The target is a DUF370 domain-containing protein from Bacillaceae, or possibly one domain of it. The site is largely helical, with adjoining strands and a loop, and mixes hydrophobic and charged side chains.

Target sequence: MYLHIGEDILVKTDEVIAILDKQILQSSFIMREFLDRKKEMTVNLAKGSIKSIVVTNKHIYYSPLASVTLKKRSQQKTILINGS

The binder is an antibody Fv, starting from: VH: QVQLVQSGAEVKKPGASVKVSCKASGYNLSHYELSWVRQAPGQGIEWMGWIQPFFDVTNYAQKVQGRVTMTTDRSTSTAYMDLRSLRSDDTAVYYCARLTTHGGFIKDDYDNTAVWGQGTTVTVSS VL: DVVMTQSPLSLPVTLGQPASISCRSSQSLLFSSGNNYLNWFQQRPGQSPRRLIYKASNRDSGVPDRFSGSGSGTDFTLKISRVEAEDVGFYYCMQDLQPPYTFGGGTKVEIK

Folding the sequences together gives this model.
């Protein structure tokens, strides 16, 4: 099964480790440090504002789609994390 | 070369608002966390908050929470800090700055560049 | 909030002599990655601050090698091996581990 995450990019749902709300950046140094350290693996899919972060074993995607939208499209094994 | 250029000095009365601009050149403003700090006359440096322009996410210091709004305009490469309900103890030099060793989430040539604006003096007096 | 305590508050020095500034944090700044999120800034009279040291011990680009940082956890030191006239001004430590980012109270370095 594939999940559409923006800009015609499809990821296999079983490769998705986490789907994070952009608000996680407000409250979690652990996530901010992780994303900064892993920026070589990042793929920006947004032309404007980023709404969610999709972590897979190969890439970290910055998606224009809301984390709630991606959760609704995906299976139960994905993790939705709010920034508050 | 990486540069932050701020708007000019402001004189305000208590209860007014001030909006300080910070124009970035030589790098992509959207790629990096931008902080605002202030320094009252003869005092140390106080952090006011940051904006993550790429995500449009902000974090404000508790002391100014509810009175401050930080925004960016990508089309002009300019950040703004709007401080409302001014009091005399808001008199300070205000700086925009890339302060931290993190907060860059897109790889580019300026990942660990610290830079400060020249400062904007805001005087609040009756 | 992480409280940053600098000492001394005033540091008169003789040109060519060493200077040392201490910074202590109320919480550890050592992250599990092995980095200490402690930075040092210099503010010359009438100027904006500039970064000298990041992550406790890394000298920023263009900073003279007479400046060095050391320490880990809660105790950090900035050293100037031989003070020059251009080193006059205020020095601040700052933690960037967790918001609110907090600065030390500053140390005024002046030539006696």
């Amino acid at each position: 099964m594939y999940l559409h995450i923006g800009e015609d990019i499809l990821v296999k749902t079983d490769e998705v480790i986490a789907i994070l709300d952009k608000q996680i950046l407000q409250s979690s140094f652990i996530m901010r440090e992780f994303l900064d350290r892993k920026k070589e693996m990042t793929v920006n899919l947004a032309k404007g504002s980023i709404k969610s972060i999709v972590v897979t074993n190969k890439h970290i995607y910055y998606s224009p789609l809301a984390s709630v939208t991606l959760k609704k499209r995906s299976q139960q094994k994905t993790i939705l994390i709010n920034g508050s | 070369q990486v540069q932050l250029v701020q708007s000019g000095a402001e004189v305000k009365k208590p209860g007014a608002s001030v909006k300080v601009s910070c124009k970035a050149s030589g790098y992509n403003l959207s790629h990096y966390e931008l902080s605002w700090v202030r320094q009252a006359p003869g005092q140390g440096i106080e952090w006011m908050g940051w904006i993550q322009p790429f995500f449009d996410v902000t974090n404000y210091a508790q002391k100014v929470q509810g009175r401050v709004t930080m925004t960016t305009d990508r089309s002009t490469s300019t950040a703004y800090m709007d401080l409302r309900s001014l009091r005399s103890d808001d008199t300070a030099v205000y700086y925009c700055a890339r302060l931290t060793t993190h907060g860059g989430f897109i790889k580019d040539d300026y990942d660990n560049t610290a830079v400060w604006g020249q400062g904007t003096t805001v005087t609040v007096s009756s | 909030d992480v409280v940053m305590t600098q000492s001394p508050l005033s540091l008169p020095v003789t040109l060519g002599q060493p200077a040392s500034i201490s910074c202590r944090s109320s919480q550890s700044l050592l992250f599990s990655s092995g980095n200490n999120y402690l930075n040092w800034f210099q503010q010359r009279p009438g100027q904006s601050p500039r970064r000298l040291i990041y992550k406790a011990s890394n000298r920023d680009s263009g900073v003279p090698d007479r400046f060095s940082g050391s320490g880990s956890g809660t105790d950090f030191t900035l050293k100037i091996s031989r003070v020059e006239a251009e080193d006059v001004g205020f020095y601040y430590c700052m933690q960037d581990l967790q918001p609110p980012y907090t600065f030390g109270g500053g140390t005024k370095v002046e030539i006696k």

All structures and effects on binding described here are computed, and none is measured in the laboratory. Numbering is sequential along each chain. Binder residues are marked heavy or light, and unmarked residues belong to the target.

Initially, heavy CDR-H2 lies against Lys22, Leu25, Gln26, Ile50 and Tyr62, while CDR-H3 reaches Arg32, Leu35, Asp36, Lys39 and Glu40. The light chain gathers around Phe29. Each design is compared with its parent, the best design up to that point.

Heavy Asp56→Val, in CDR-H2, is predicted to destabilize the complex. Both side chains only graze Lys22, so direct contacts explain little. CDR-H3 gains hydrogen bonds, but heavy Phe55 loses its packing on Ile53 and heavy Trp50 its packing on Arg32.

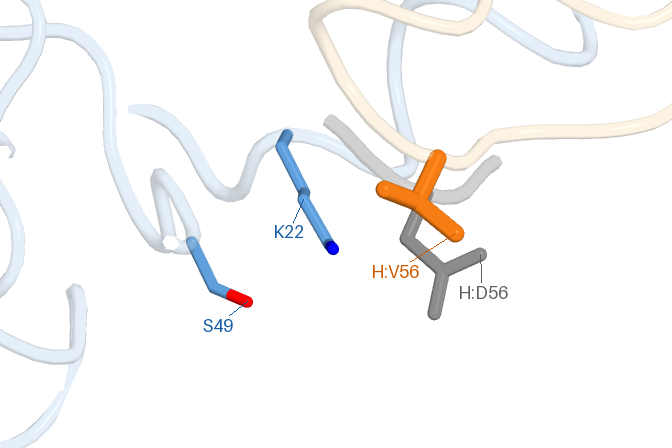
Heavy Asp56→Val near Lys22 and Ser49, with the old side chain gray, the new one orange and target residues blue. Each close-up shows one of several predicted models, with close polar atoms joined by dashes; the description keeps to bonds found in a majority of the models.

Heavy Phe55→Tyr, in CDR-H2, is predicted to bind worse. The phenylalanine packs among Lys22, Leu25, Ile50, Ile53 and Tyr62, and its backbone hydrogen-bonds to Lys22. A hydroxyl may fit poorly in this mostly nonpolar pocket, although the variant has no reliable pose to confirm this.

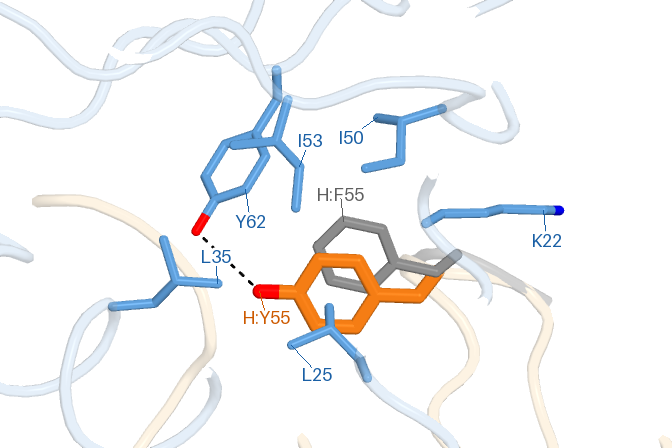
Heavy Phe55→Tyr with Lys22, Leu25, Ile50, Ile53 and Tyr62.

Heavy Phe54→Met, in CDR-H2, is predicted to stabilize the complex. Methionine keeps the packing on Ile50 and Tyr62 and gives up that on Asn44, while the heavy Gly104 backbone gains a hydrogen bond to Asp36. A flexible hydrophobic chain may fit here more easily than a rigid ring. This design becomes the parent.

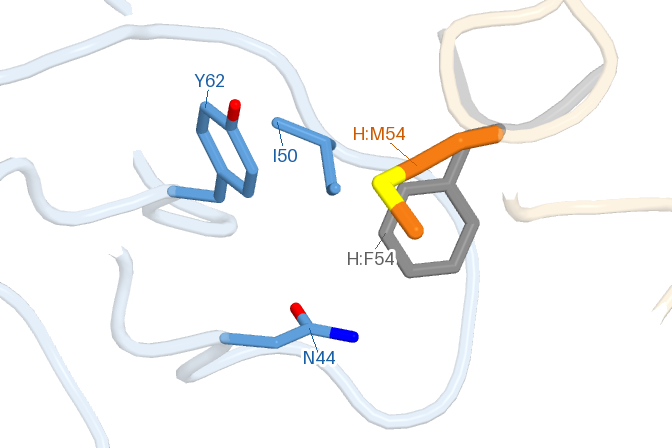
Heavy Phe54→Met with Asn44, Ile50 and Tyr62.

Light Ser33→Asn, in CDR-L1, leaves predicted binding essentially unchanged. A marginal contact with Glu33 becomes a hydrogen bond, and CDR-H3 trades some contacts for others. The new bond may merely replace one to water, and the parent is retained.

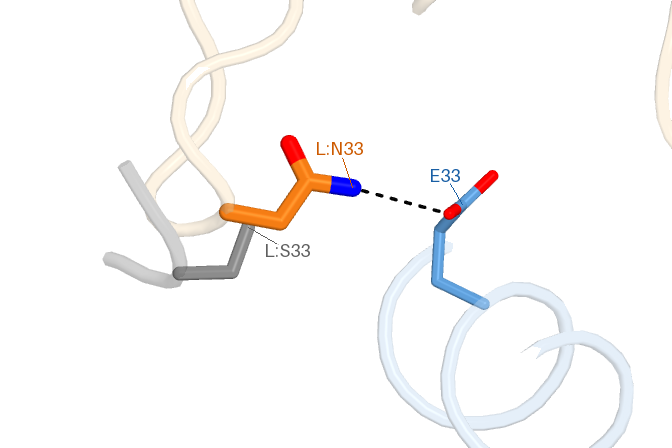
Light Ser33→Asn with Glu33.

Heavy Thr58→Ala/Phe105→Arg with light Tyr37→Asp/Tyr101→Asp is predicted to destabilize the complex. The binder adopts a different pose, in which light Asp101 pairs with Lys58. Heavy position 58 loses its backbone bond to Gln26, heavy 105 leaves Leu35 and Tyr62, and light 37 leaves Phe29. Replacing packed rings with charges is a plausible cause, but no substitution is isolated.

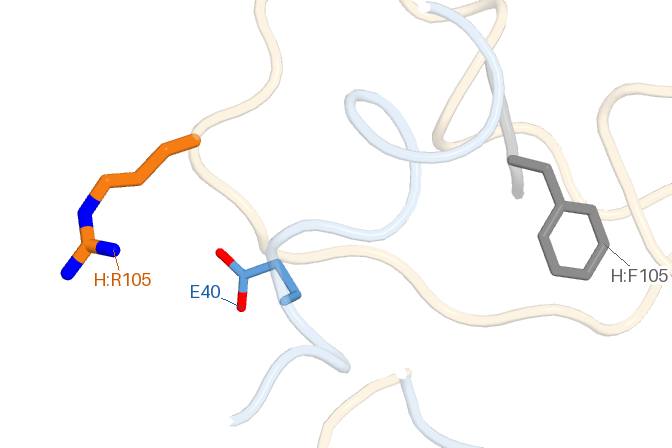
Heavy Phe105→Arg with Glu40, the old binder overlaid on the new pose.

Heavy Lys107→Arg, in CDR-H3, is predicted to bind much worse. Arginine keeps the salt bridge to Glu40 and adds backbone hydrogen bonds with Lys39 and Thr42. The heavy Gly104 bond to Asp36 and the heavy Asp111 packing on Lys39 disappear, suggesting a shifted loop, but the contacts do not account for so large an effect.

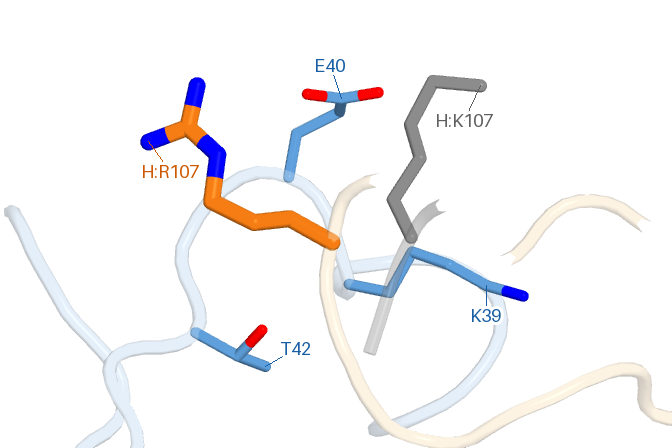
Heavy Lys107→Arg with Lys39, Glu40 and Thr42.

Heavy Phe55→Leu is predicted to destabilize the complex strongly. Leucine retains the backbone bond to Lys22 and the packing on Leu25 and Ile50, but no longer packs on Lys22, Ile53 or Tyr62. Hydrophobicity alone appears insufficient without the reach and flat shape of the ring.

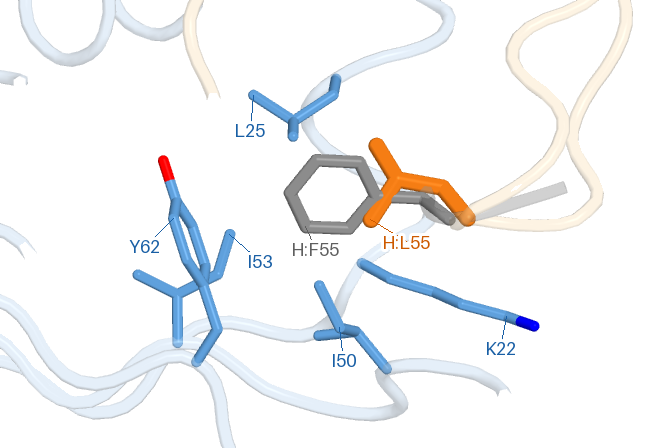
Heavy Phe55→Leu with Lys22, Leu25, Ile50, Ile53 and Tyr62.

Heavy Phe55→Leu/Thr101→Tyr/Gly103→Ser with light Tyr37→Thr is predicted to bind far worse, and its pose is uncertain. The substitutions remove rings that pack in the Ile50 pocket and on Phe29, and enlarge CDR-H3 residues that skim Asp36. Heavy Leu55 is already unfavorable alone, so the effects of the others remain unknown.

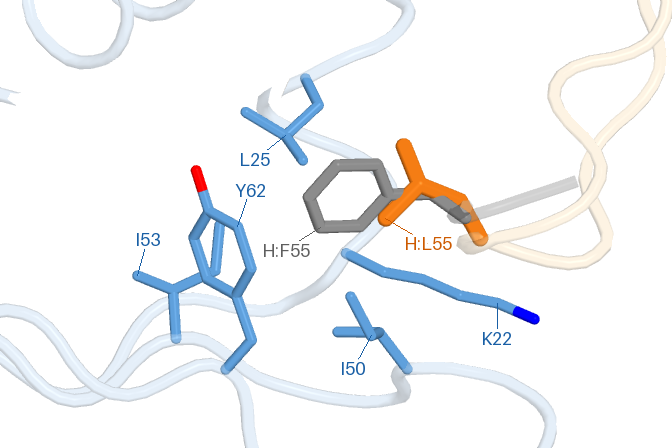
Heavy Phe55→Leu with Lys22, Leu25, Ile50, Ile53 and Tyr62.

Heavy His102→Gly, in CDR-H3, is predicted to destabilize the complex markedly. Histidine packs on Phe29 and Asp36, whereas glycine only brushes Asp36, and the heavy Gly104 bond to that residue is lost. Removing the ring probably uncovers part of Phe29 and may loosen the loop.

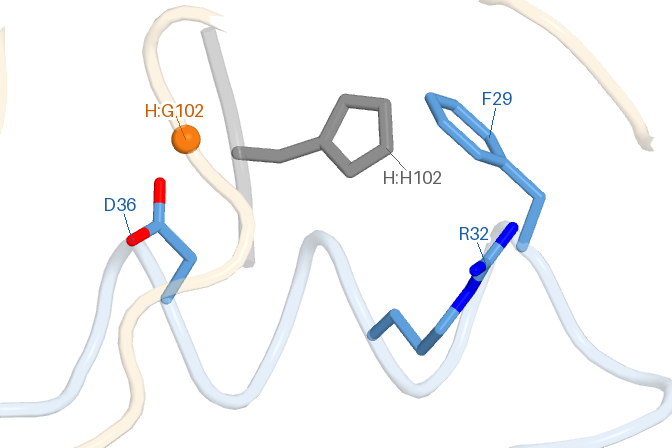
Heavy His102→Gly with Phe29, Arg32 and Asp36.

Light Pro99→Asp, in CDR-L3, is predicted to bind better. Proline makes little contact with Arg32, while aspartate forms a salt bridge to it. Pairing this positive charge apparently outweighs the loss of the heavy Asn59 hydrogen bond to the Gln26 backbone. The substitution is carried forward.

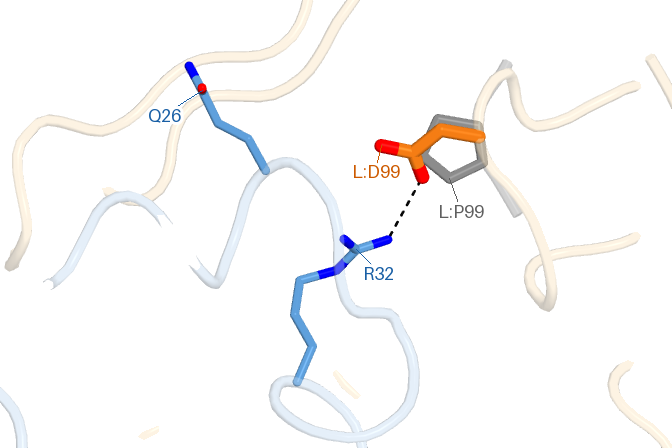
Light Pro99→Asp with Gln26 and Arg32.

Heavy Phe55→Ala/Asp111→Glu with light Ser33→Phe/Asp99→Tyr is predicted to destabilize the complex. Heavy Glu111 preserves the salt bridge to Lys39, and light Phe33 adds packing on Glu33 and Arg37. However, heavy Ala55 cannot reach Leu25, Ile53 or Tyr62, and light Tyr99 gives up the Arg32 salt bridge. These losses likely dominate, though their shares cannot be separated.

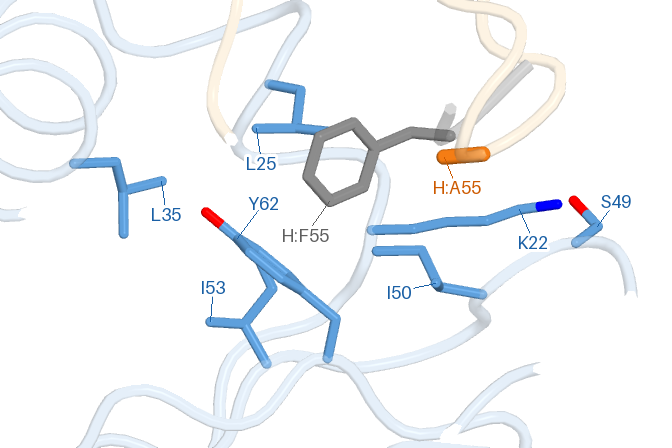
Heavy Phe55→Ala with Lys22, Leu25, Ser49, Ile50, Ile53 and Tyr62.

Heavy Asp56→Gly/Asn59→Gln/Asp111→Thr with light Phe31→Lys is predicted to bind worse. Heavy Gln59 bonds to the Gln26 backbone, but heavy Gly56 has no stable contact and heavy Thr111 cannot form the salt bridge to Lys39. In CDR-L1, light Lys31 abandons the ring's packing on Phe29, Ile30 and Glu33. Lost packing and lost charge pairing may both contribute.

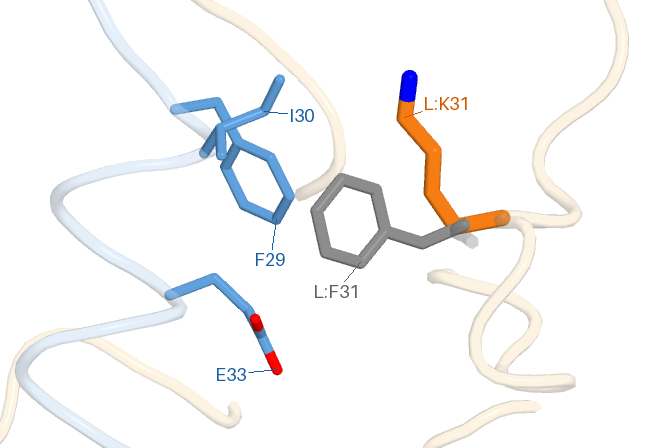
Light Phe31→Lys with Phe29, Ile30 and Glu33.

Light Asp99→Ser is predicted to destabilize the complex. The neutral serine makes only glancing contact with Arg32, and the heavy Lys107 salt bridge to Glu40 also lapses. Aspartate thus outperforms both proline and serine, which supports a role for its negative charge.

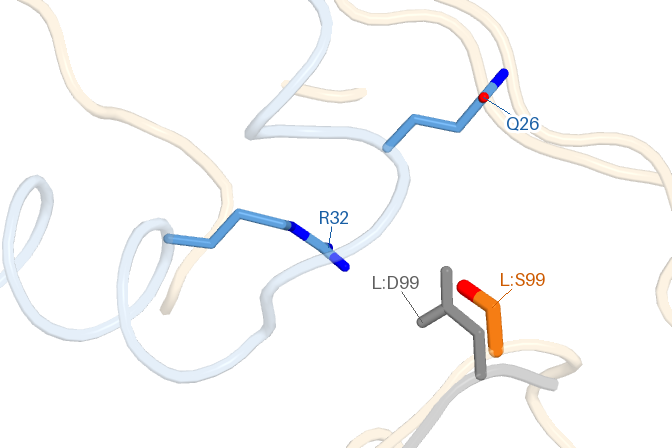
Light Asp99→Ser with Gln26 and Arg32.

Heavy Phe55→Tyr/Asn59→Arg/Asp111→Ser with light Asp99→Ile is predicted to bind much worse. No dependable pose emerges, so the new contacts are unknown. The design removes acidic partners of Arg32 and Lys39, adds a positive charge near Gln26, and repeats a tyrosine that is unfavorable alone.

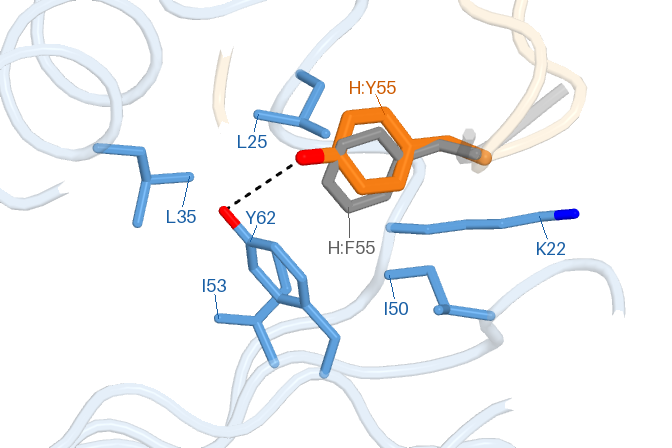
Heavy Phe55→Tyr with Lys22, Leu25, Ile50, Ile53 and Tyr62.

Heavy Gln52→Leu/Gly104→Ser/Lys107→Pro/Thr113→Gly is predicted to stabilize the complex. In CDR-H2, heavy Leu52 offers Leu25 a nonpolar partner in place of an amide. In CDR-H3, heavy Ser104 keeps the backbone bond to Asp36 and adds a hydrogen bond and packing with Lys39. Heavy Pro107 packs on Lys39 and Glu40 without the former salt bridge and may stiffen the loop, while heavy position 113 stays out of contact. The gain belongs to the set as a whole, which passes into the new parent.

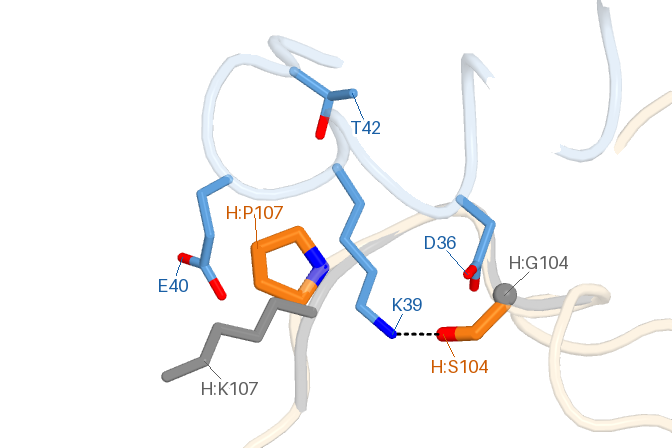
Heavy Gly104→Ser/Lys107→Pro with Asp36, Lys39, Glu40 and Thr42.

Light Phe31→Tyr is predicted to bind worse. Both rings pack on Phe29, Ile30 and Glu33, so local contacts do not explain the difference. The hydroxyl may be costly to bury, and heavy Ser104 also loses its bond to Asp36 and its packing on Lys39.

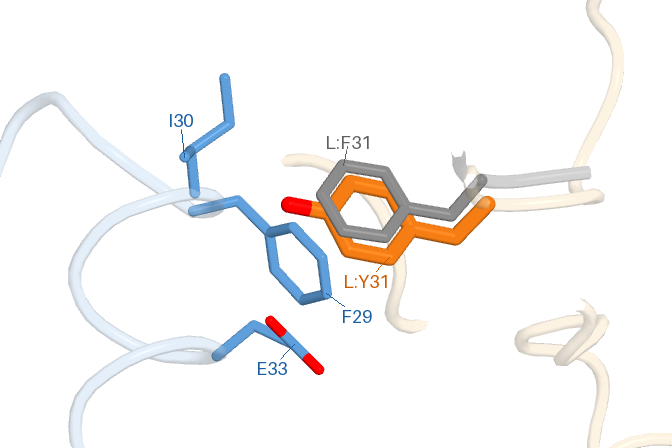
Light Phe31→Tyr with Phe29, Ile30 and Glu33.

Heavy Asn59→Tyr, in CDR-H2, has no appreciable effect on predicted stability. Packing on Gln26 fades to a marginal contact, while heavy Phe55 regains packing on Lys22. The position seems tolerant of a larger residue, and the parent stands.

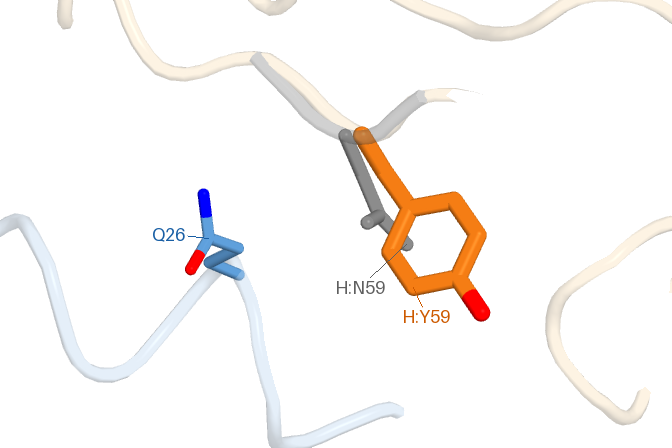
Heavy Asn59→Tyr with Gln26.

Heavy Phe105→Trp, in CDR-H3, is predicted to destabilize the complex substantially. Tryptophan keeps the packing on Arg32 and Leu35 and extends it to Tyr62, but the backbone hydrogen bond to Tyr62 is lost. Heavy Ser104 also parts from Asp36 and Lys39, suggesting that the larger ring displaces the loop.

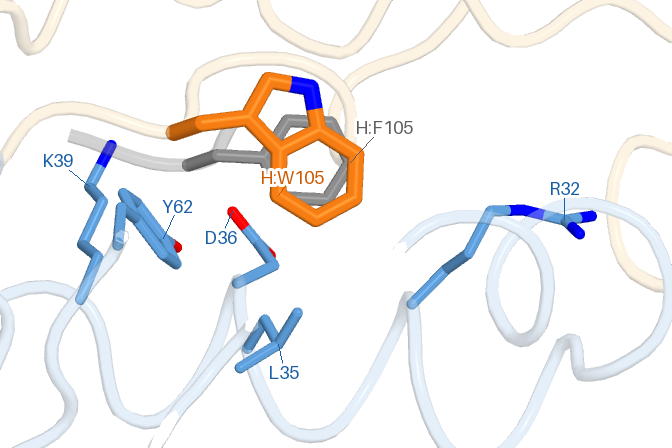
Heavy Phe105→Trp with Arg32, Leu35, Asp36, Lys39 and Tyr62.

The best design overall carries heavy Gln52→Leu/Phe54→Met/Gly104→Ser/Lys107→Pro/Thr113→Gly and light Pro99→Asp. It is predicted to bind far better than the starting Fv, and its interface is modelled with confidence.

Final sequence: VH: QVQLVQSGAEVKKPGASVKVSCKASGYNLSHYELSWVRQAPGQGIEWMGWILPMFDVTNYAQKVQGRVTMTTDRSTSTAYMDLRSLRSDDTAVYYCARLTTHGSFIPDDYDNGAVWGQGTTVTVSS VL: DVVMTQSPLSLPVTLGQPASISCRSSQSLLFSSGNNYLNWFQQRPGQSPRRLIYKASNRDSGVPDRFSGSGSGTDFTLKISRVEAEDVGFYYCMQDLQDPYTFGGGTKVEIK

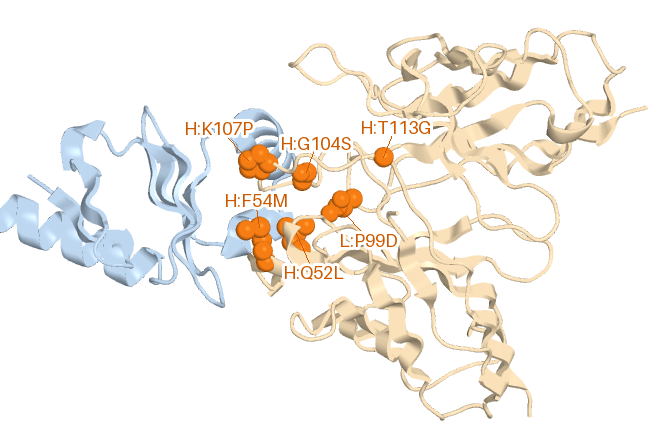
The final complex, with the target pale blue, the binder pale orange and side chains that differ from the start as orange spheres.

For this target, the predictions favor closely fitted hydrophobic side chains supported by specific polar contacts. The surface formed by Leu25, Ile50, Ile53 and Tyr62 is best served by phenylalanine at heavy 55 and methionine at heavy 54, with heavy Leu52 alongside. Phenylalanine at heavy 105 covers Arg32 and Leu35 while its backbone bonds to Tyr62. Phe29 is enclosed by heavy His102 and light Phe31, Tyr37 and Leu97, and Arg32 favors aspartate at light 99. Along Asp36, Lys39 and Glu40, heavy Ser104 and Pro107 are favored as part of a combination.

The predictions argue against shrinking or hydroxylating the ring at heavy 55, removing the ring at heavy 102, and neutralizing light 99. They also disfavor valine at heavy 56 and seemingly conservative changes to tyrosine at light 31, tryptophan at heavy 105 and arginine at heavy 107. An added hydrogen bond or a larger ring does not by itself improve predicted binding, particularly when neighboring contacts are lost.